The target is a DUF3006 domain-containing protein from Gemmatimonadota.

Target sequence: MSEAERIWVVDRVEGGIAVLVADDDEETLDVPLGVLPPGSREGSVLRVGESAGEPLWASAVLDEEFRLERLRLAEAALDDLRKRDPGGDIVL

Starting nanobody, numbered sequentially along the chain: EVQLVESGGGLVQPGRSLTLSCAASGFTFSDNLTGWYRQAPGKQRELVAAIEGESTTYADSVKGRFTISRDNAKNSIYLQMNSLRPEDTALYYCAAYESSTSMLYWGQGTQVTVSS

Predicted starting complex, target first:
Amino acid sequence: MSEAERIWVVDRVEGGIAVLVADDDEETLDVPLGVLPPGSREGSVLRVGESAGEPLWASAVLDEEFRLERLRLAEAALDDLRKRDPGGDIVL
Amino acid sequence: EVQLVESGGGLVQPGRSLTLSCAASGFTFSDNLTGWYRQAPGKQRELVAAIEGESTTYADSVKGRFTISRDNAKNSIYLQMNSLRPEDTALYYCAAYESSTSMLYWGQGTQVTVSS
């Protein structure tokens, strides 16, 4: 069965409310922290299923690996640039 | 209508190799973040390998044994799995992230079973 999930980032937590931002489209949503998986905090990345355009909060999972993977890929790209720069530093 | 179709799963003996393929329609792999997850029974789906542009990364448990690659002309990604272990037994999913919509798409999965 094919499926799709929206990626949300916890932007901040204020007074028991998590402010979520969709990864690249600036959409925001306020949800009670208690409906999110245990361990959700500022900076957490969530995969959340949808039905008819509505988030299915029971399907929400923390995807620490997705977040770490994006960081690792960014680091690898920077390291590649460093290998092409004799002397180690990029000069402006 | 994004479709991701995995193939290449099967039953293999420990220590053998297997190559998984994923072909896409309605989605172009090229510069998008794409990769492979796996899910063993009773466990959460976990990231195995990913590729974005020219950069690749791997879960610690598969480093040195698995290699992800992409063929843009065929709009496909691959997972070369060497030195397979019983612990690699899982349903393997192709995954593709479309950043403009923040949507992560999944294939149907292909079963890999490593057993003597």

All structures and binding outcomes below are computed, not measured.

## Round 1: Thr101

Thr101→Val alters a residue in the binder's CDR3 loop whose backbone hydrogen-bonds to target Arg6. Predicted binding is greatly weakened relative to the starting design, which remains the best design so far. The variant has no reliable pose. Valine keeps the backbone groups and roughly the size of threonine, so the original contact does not explain the loss.

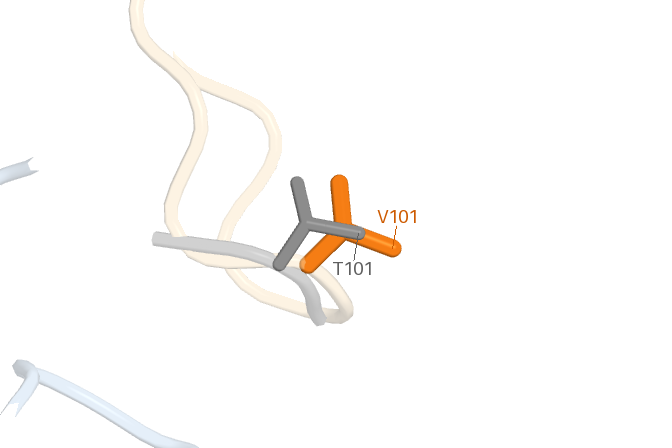
Thr101→Val on the earlier pose, with the old side chain gray and the new one orange; target residues, blue in close-ups, are too distant to appear. The close-ups each come from a single predicted structure, whose polar contacts are dashed; a bond that most other predictions lack is treated as absent in the text.

## Round 2: Thr57, Thr101 and Leu104

Thr57→Arg/Thr101→Phe/Leu104→His changes CDR2 and CDR3. Binder Thr57 hydrogen-bonds to Glu69 and rests against Leu73 on a target helix. Binder Thr101 bonds to target Arg6, while binder Leu104 pairs backbones with target Glu5 and lies against target Ile7 and Arg47.

The mutations leave the modelled hold on the target much looser and are dropped. No dependable pose emerges, and the loss cannot be assigned to any one change.

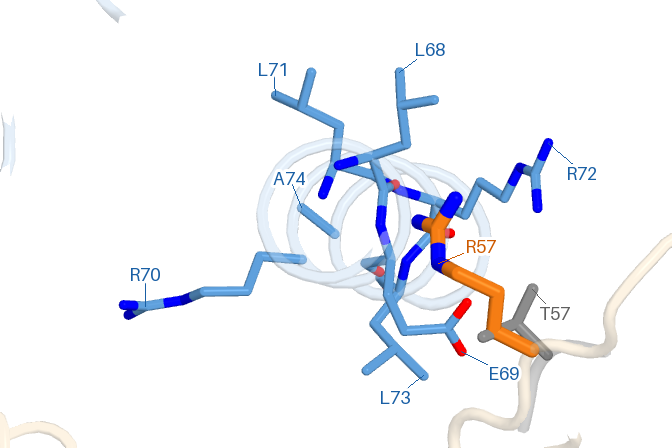
Thr57→Arg on the earlier pose, beside target Glu69, Arg72 and Leu73.

## Round 3: Leu33, Glu52 and Met103

Leu33→Phe/Glu52→Leu/Met103→Trp changes all three binder CDRs. Leu33 sits against target Phe66 and Arg70, Glu52 grazes target Leu73, and Met103 lies along the target strand from Ala4 to Arg6.

The prediction flags this variant as far looser than the best design so far, and it is discarded. It cannot be placed with confidence. Tryptophan may be too bulky beside the strand, but its effect is not isolated.

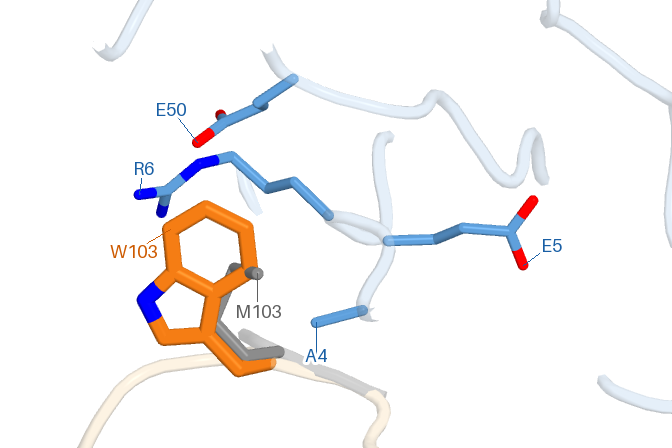
Met103→Trp on the earlier pose, with target Ala4, Glu5, Arg6 and Glu50.

## Round 4: Ser102

Ser102→Phe replaces a CDR3 serine that pairs backbones with target Ile7, nestles against target Ala22 and Asp23, and hydrogen-bonds to the backbone of target Asp23 and Asp24.

Swapping in phenylalanine is expected to give a much weaker binder, so serine stays. No convincing complex forms in the model. The ring cannot replace the hydroxyl's hydrogen bonds and probably crowds the target loop.

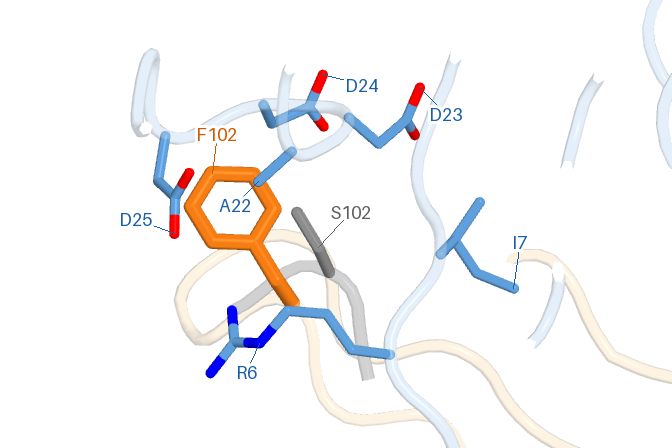
Ser102→Phe on the earlier pose, near target Ile7, Ala22, Asp23 and Asp24.

## Round 5: Tyr97, Ser100 and Leu104

Tyr97→Gln/Ser100→Asn/Leu104→Tyr falls within the binder's CDR3. Tyr97 contacts target Ile7 and Phe66 and hydrogen-bonds to target Asp23. Ser100 has no lasting contact, and the Leu104 side chain meets target Ile7 and Arg47.

Computed binding is sharply weakened, and the set is not kept. The new contacts are unresolved. Losing the ring at position 97 or crowding position 104 could each contribute.

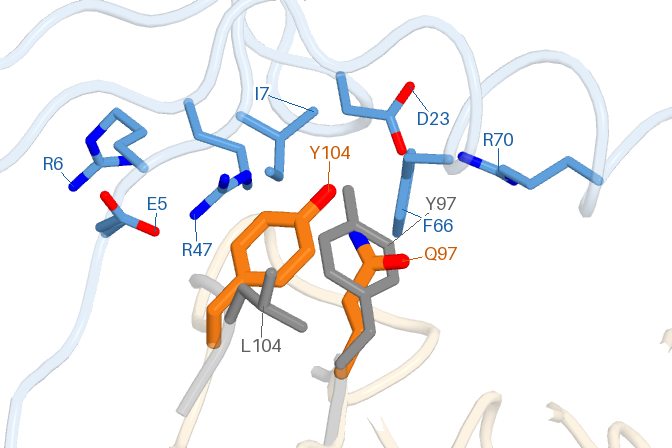
Leu104→Tyr/Tyr97→Gln on the earlier pose, with target Ile7, Asp23, Arg47 and Phe66.

## Round 6: Ser99

Ser99→Tyr enlarges a CDR3 residue that only brushes target Asp24. It leaves the predicted hold far looser and is rejected. There is no trustworthy pose, and so light an original contact explains little. A rigid ring may disturb the shape of the binder loop.

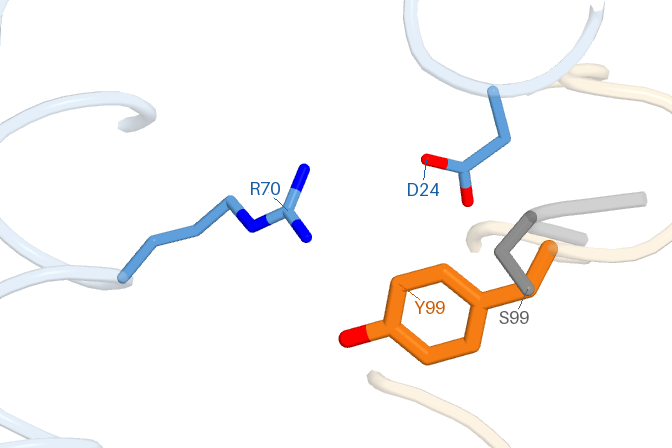
Ser99→Tyr on the earlier pose, near target Asp24 and Arg70.

## Round 7: Leu33, Ser102 and Tyr105

Leu33→Arg/Ser102→Phe/Tyr105→Asn replaces binder residues that meet, respectively, target Phe66 and Arg70, target Ile7 and Ala22 to Asp24, and target Ala4.

The model flags the combination as binding far more loosely, and it is set aside without a settled pose. Ser102→Phe causes a large loss alone and may suffice here. Binder Arg33 could also repel target Arg70.

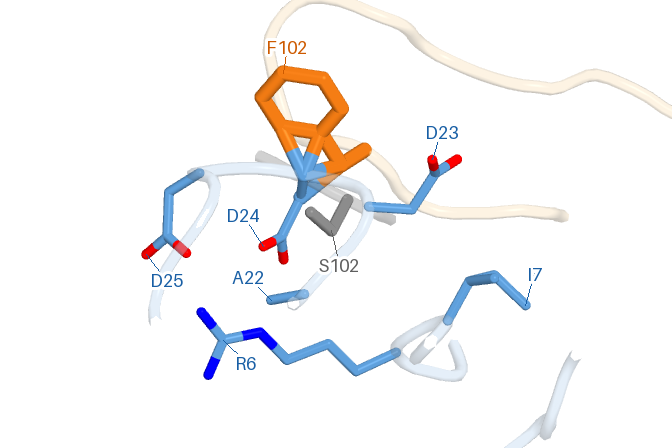
Ser102→Phe with target Arg6, Ile7 and Ala22 to Asp25.

## Round 8: Leu33, Thr57 and Met103

Leu33→Tyr/Thr57→Tyr/Met103→Leu spans two target surfaces. Binder Leu33 and Thr57 face the target helix from Phe66 to Leu73, while binder Met103 follows the target strand from Ala4 to Arg6.

Swapping these in yields a much weaker predicted binder, which is not retained. Its placement is uncertain. Tyrosine at position 57 may be too long to preserve the bond to target Glu69, although the other mutations could matter as much.

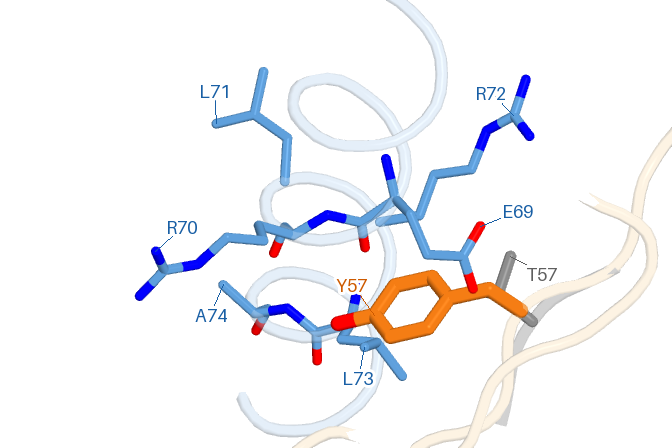
Thr57→Tyr on the earlier pose, beside target Glu69 to Ala74.

## Round 9: Leu33, Thr34 and Thr57

Leu33→Pro/Thr34→Met/Thr57→Ala alters the binder's CDR1 and CDR2. Leu33 leans on target Phe66 and Arg70, Thr34 has no consistent partner, and Thr57 bonds to target Glu69.

Modelled binding is greatly weakened, so the starting design stands. No reliable pose results. Alanine lacks threonine's hydroxyl and proline may distort CDR1, but these effects cannot be separated.

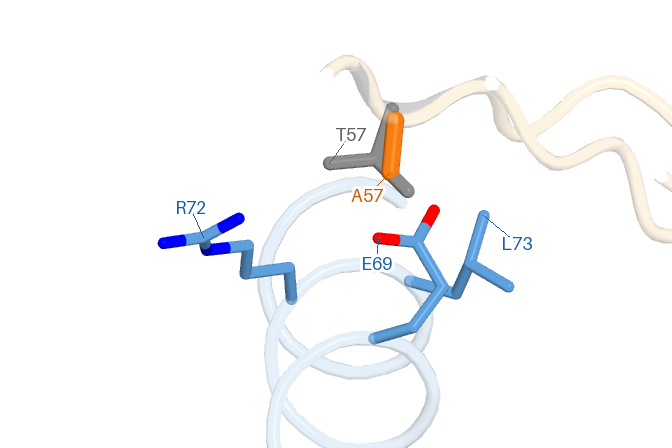
Thr57→Ala on the earlier pose, with target Glu69, Arg72 and Leu73.

## Round 10: Leu33, Thr57 and Met103

Leu33→Phe/Thr57→Tyr/Met103→Leu again changes the binder's contacts with target Phe66 and Arg70, Glu69 and Leu73, and Ala4 to Arg6.

The set leaves the computed hold much looser and is dropped, with no credible pose. It shares Thr57→Tyr/Met103→Leu with round 8, which casts suspicion on that pair without singling out either mutation.

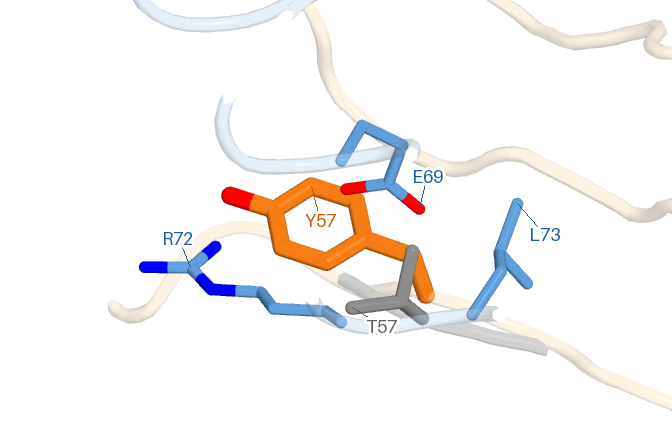
Thr57→Tyr on the earlier pose, with target Glu69, Arg72 and Leu73.

## Round 11: Ser99

Ser99→Arg puts a positive charge where the binder's serine lightly touches target Asp24. The prediction flags it as far looser than the best design so far, and it is discarded. Arginine could in principle pair with aspartate, but no dependable pose supports this, and the contacts leave the loss unexplained.

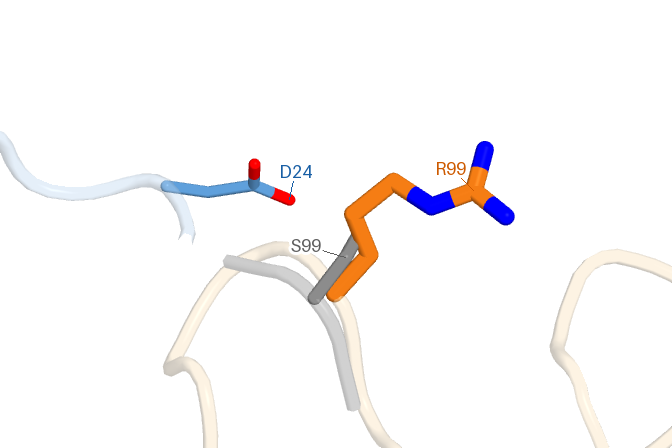
Ser99→Arg on the earlier pose, near target Asp24.

## Round 12: Ser102

Ser102→Asn makes a polar substitution at the binder serine that bonds to the backbone of target Ile7, Asp23 and Asp24.

Swapping in asparagine is predicted to leave a far weaker binder, and serine is retained. The variant's contacts are undetermined. Since phenylalanine also fares poorly, the site probably requires serine's small size and hydroxyl geometry, which polarity alone does not supply.

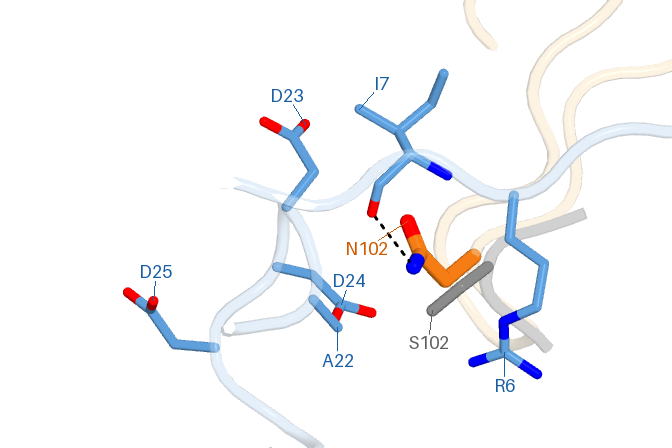
Ser102→Asn with target Ile7, Ala22, Asp23 and Asp24.

## Round 13: Met103, Leu104 and Tyr105

Met103→Leu/Leu104→Phe/Tyr105→Val changes the CDR3 stretch that runs along target Ala4 to Ile7 and reaches target Arg47. Expected binding is severely weakened, and the mutations are not kept. No pose is well supported. All the replacements are hydrophobic, suggesting that side-chain shape also matters along this strand.

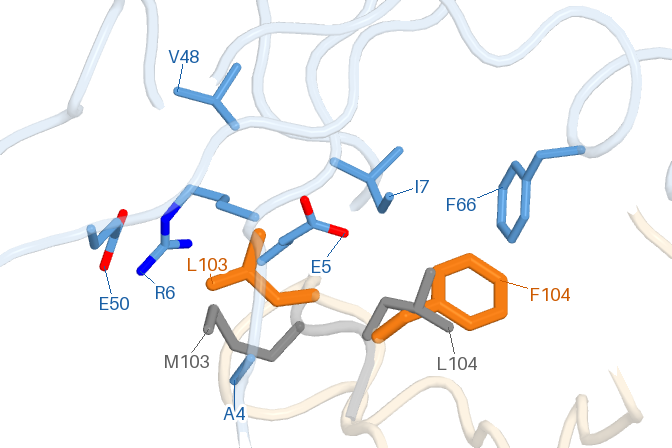
Leu104→Phe/Met103→Leu on the earlier pose, with target Ala4 to Ile7, Val48 and Phe66.

## Round 14: Leu33, Ala59 and Ser99

Leu33→Phe/Ala59→His/Ser99→Gln changes one residue in each binder CDR. Leu33 contacts target Phe66 and Arg70, Ala59 has no persistent contact, and Ser99 skims target Asp24.

The mutations leave the predicted hold far tighter, and this variant becomes the best design so far. Binder Phe33 keeps leucine's partners and adds target Leu73. Binder His59 grazes target Glu65, and binder Gln99 lightly touches target Asp23, Asp24 and Arg70.

The larger ring plausibly covers more of the helix's hydrophobic face, and neutral, flexible glutamine may fit where tyrosine and arginine do not. No mutation can be credited alone, however, and Leu33→Phe also occurs in the unfavorable sets of rounds 3 and 10.

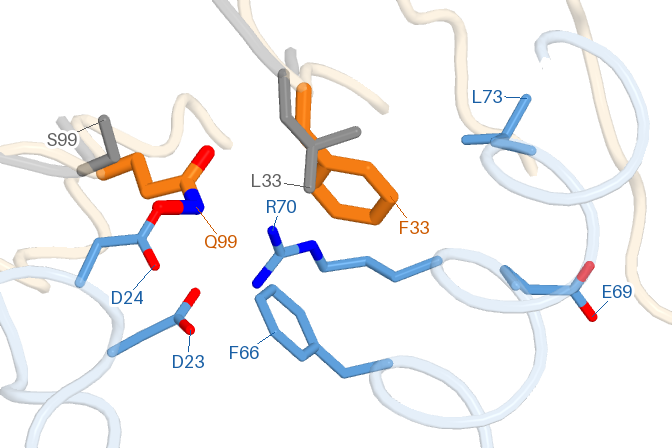
Leu33→Phe/Ser99→Gln with target Asp23, Asp24, Phe66, Arg70 and Leu73.

## Round 15: Tyr58

Tyr58→Glu, made on the round 14 design, replaces a CDR2 residue in marginal contact with target Glu69 and Arg72.

The model flags it as tighter than the best design so far, and it is carried forward. Binder Glu58 retains only a faint contact with target Arg72. Attraction between their opposite charges may help, but no salt bridge appears, so this explanation is tentative.

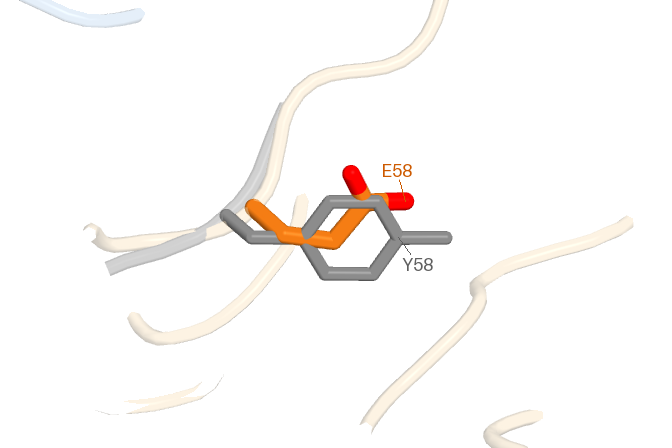
Tyr58→Glu, with no target residue near enough to be drawn.

## Round 16: Ala50, His59 and Tyr105

Ala50→Tyr/His59→Arg/Tyr105→Asn alters the binder's CDR2 and CDR3. Ala50 just reaches target Leu73, His59 now brushes target Glu65 and Glu69, and Tyr105 rests on target Ala4.

Swapping these in gives a much weaker predicted binder, so the round 15 design stands. The binder adopts a different pose. Its Tyr50 bonds to the backbone of target Gly16 and meets target Ile17 and Pro32. Its Arg59 forms salt bridges with target Glu14 and Asp30 but lies near the like-charged target Arg12, and its Asn105 has no stable contact. These new interactions apparently do not compensate for leaving the earlier arrangement.

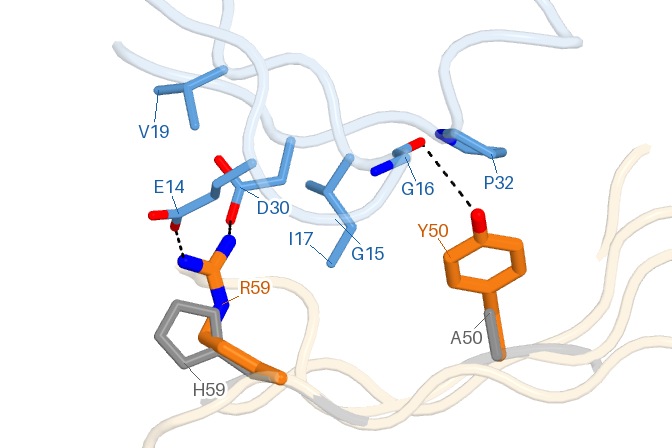
His59→Arg/Ala50→Tyr, with the old binder laid onto the new pose near target Glu14, Gly16, Ile17, Asp30 and Pro32.

## Round 17: Thr57

Thr57→Gly removes the binder side chain that bonds to target Glu69 and now lies against target Arg72 and Leu73.

Predicted binding is greatly weakened relative to the best design so far, and threonine stays. No reliable pose remains. This mutation isolates position 57 and suggests that its hydrogen bond and packing matter, although glycine may also make CDR2 too flexible.

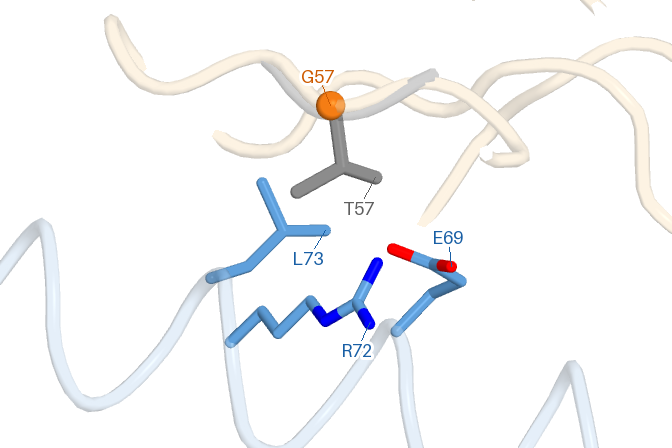
Thr57→Gly on the earlier pose, with target Glu69, Arg72 and Leu73.

## Round 18: Glu52, Ser55 and Tyr105

Glu52→Tyr/Ser55→Trp/Tyr105→His places large rings in CDR2 and a smaller one in CDR3. Binder Glu52 and Ser55 skim target Leu73, with Ser55 also near target Ala76, Ala77 and Asp80. Binder Tyr105 covers target Ala4.

The set leaves the modelled hold far looser and is rejected. Its pose is unresolved. Crowding at the helix and poorer contact with the strand are both possible causes.

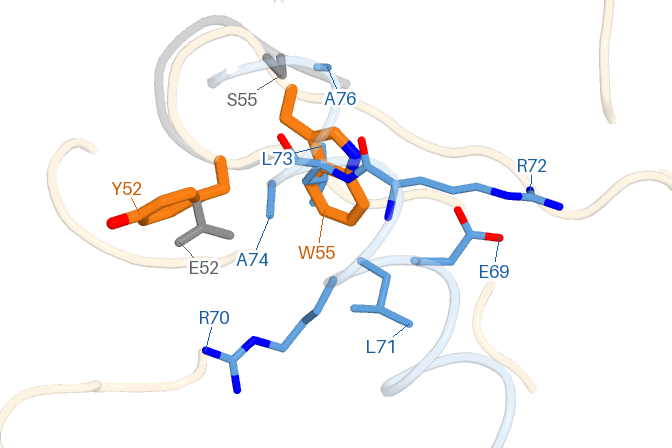
Ser55→Trp/Glu52→Tyr on the earlier pose, beside target Glu69, Arg72, Leu73 and Ala76.

## What the predictions favor

The best design overall comes from round 15 and carries Leu33→Phe/Tyr58→Glu/Ala59→His/Ser99→Gln. It is predicted to bind far better than the start, with moderate confidence in the modelled interface.

Final sequence: EVQLVESGGGLVQPGRSLTLSCAASGFTFSDNFTGWYRQAPGKQRELVAAIEGESTTEHDSVKGRFTISRDNAKNSIYLQMNSLRPEDTALYYCAAYEQSTSMLYWGQGTQVTVSS

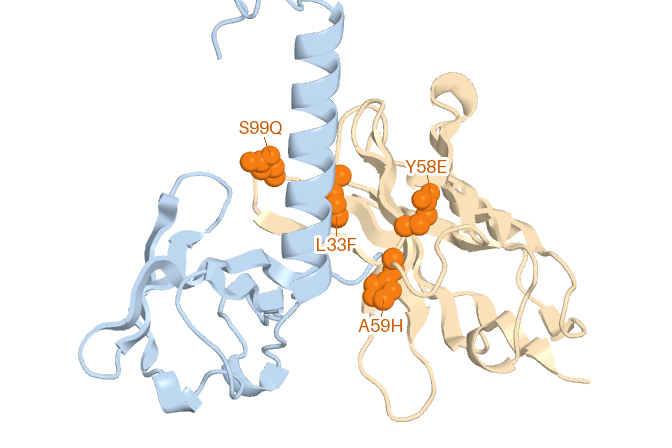
The final complex, with the target pale blue, the binder pale orange and side chains that differ from the start as orange spheres.

The predictions favor a binder that engages both the target's N-terminal strand and its helix. Along the strand and just before it, binder Ser102, Leu104 and Trp106 pair backbones with target Ile7, Glu5 and Glu3. Position 102 favors a small hydroxyl side chain that reaches target Asp23 and Asp24. Binder Met103, Leu104 and Tyr105 supply hydrophobic contact, and the ring of binder Tyr97 spans target Ile7, Asp23 and Phe66, although these four are only mutated in combinations.

At the helix, the favored design sets an aromatic Phe33 against target Phe66, Arg70 and Leu73, and a compact, hydrogen-bonding Thr57 against target Glu69. Binder framework residues Tyr37 and Leu47 add contacts with target Asp63, Glu65 and Glu69. At the binder's periphery, glutamate is preferred to tyrosine at position 58, while His59 and Gln99 are supported only together with Phe33.

The predictions argue against enlarging binder Ser102, stripping the side chain from Thr57, or placing valine at position 101 or tyrosine or arginine at position 99. They also disfavor every tested combination that alters binder residues 103 to 105.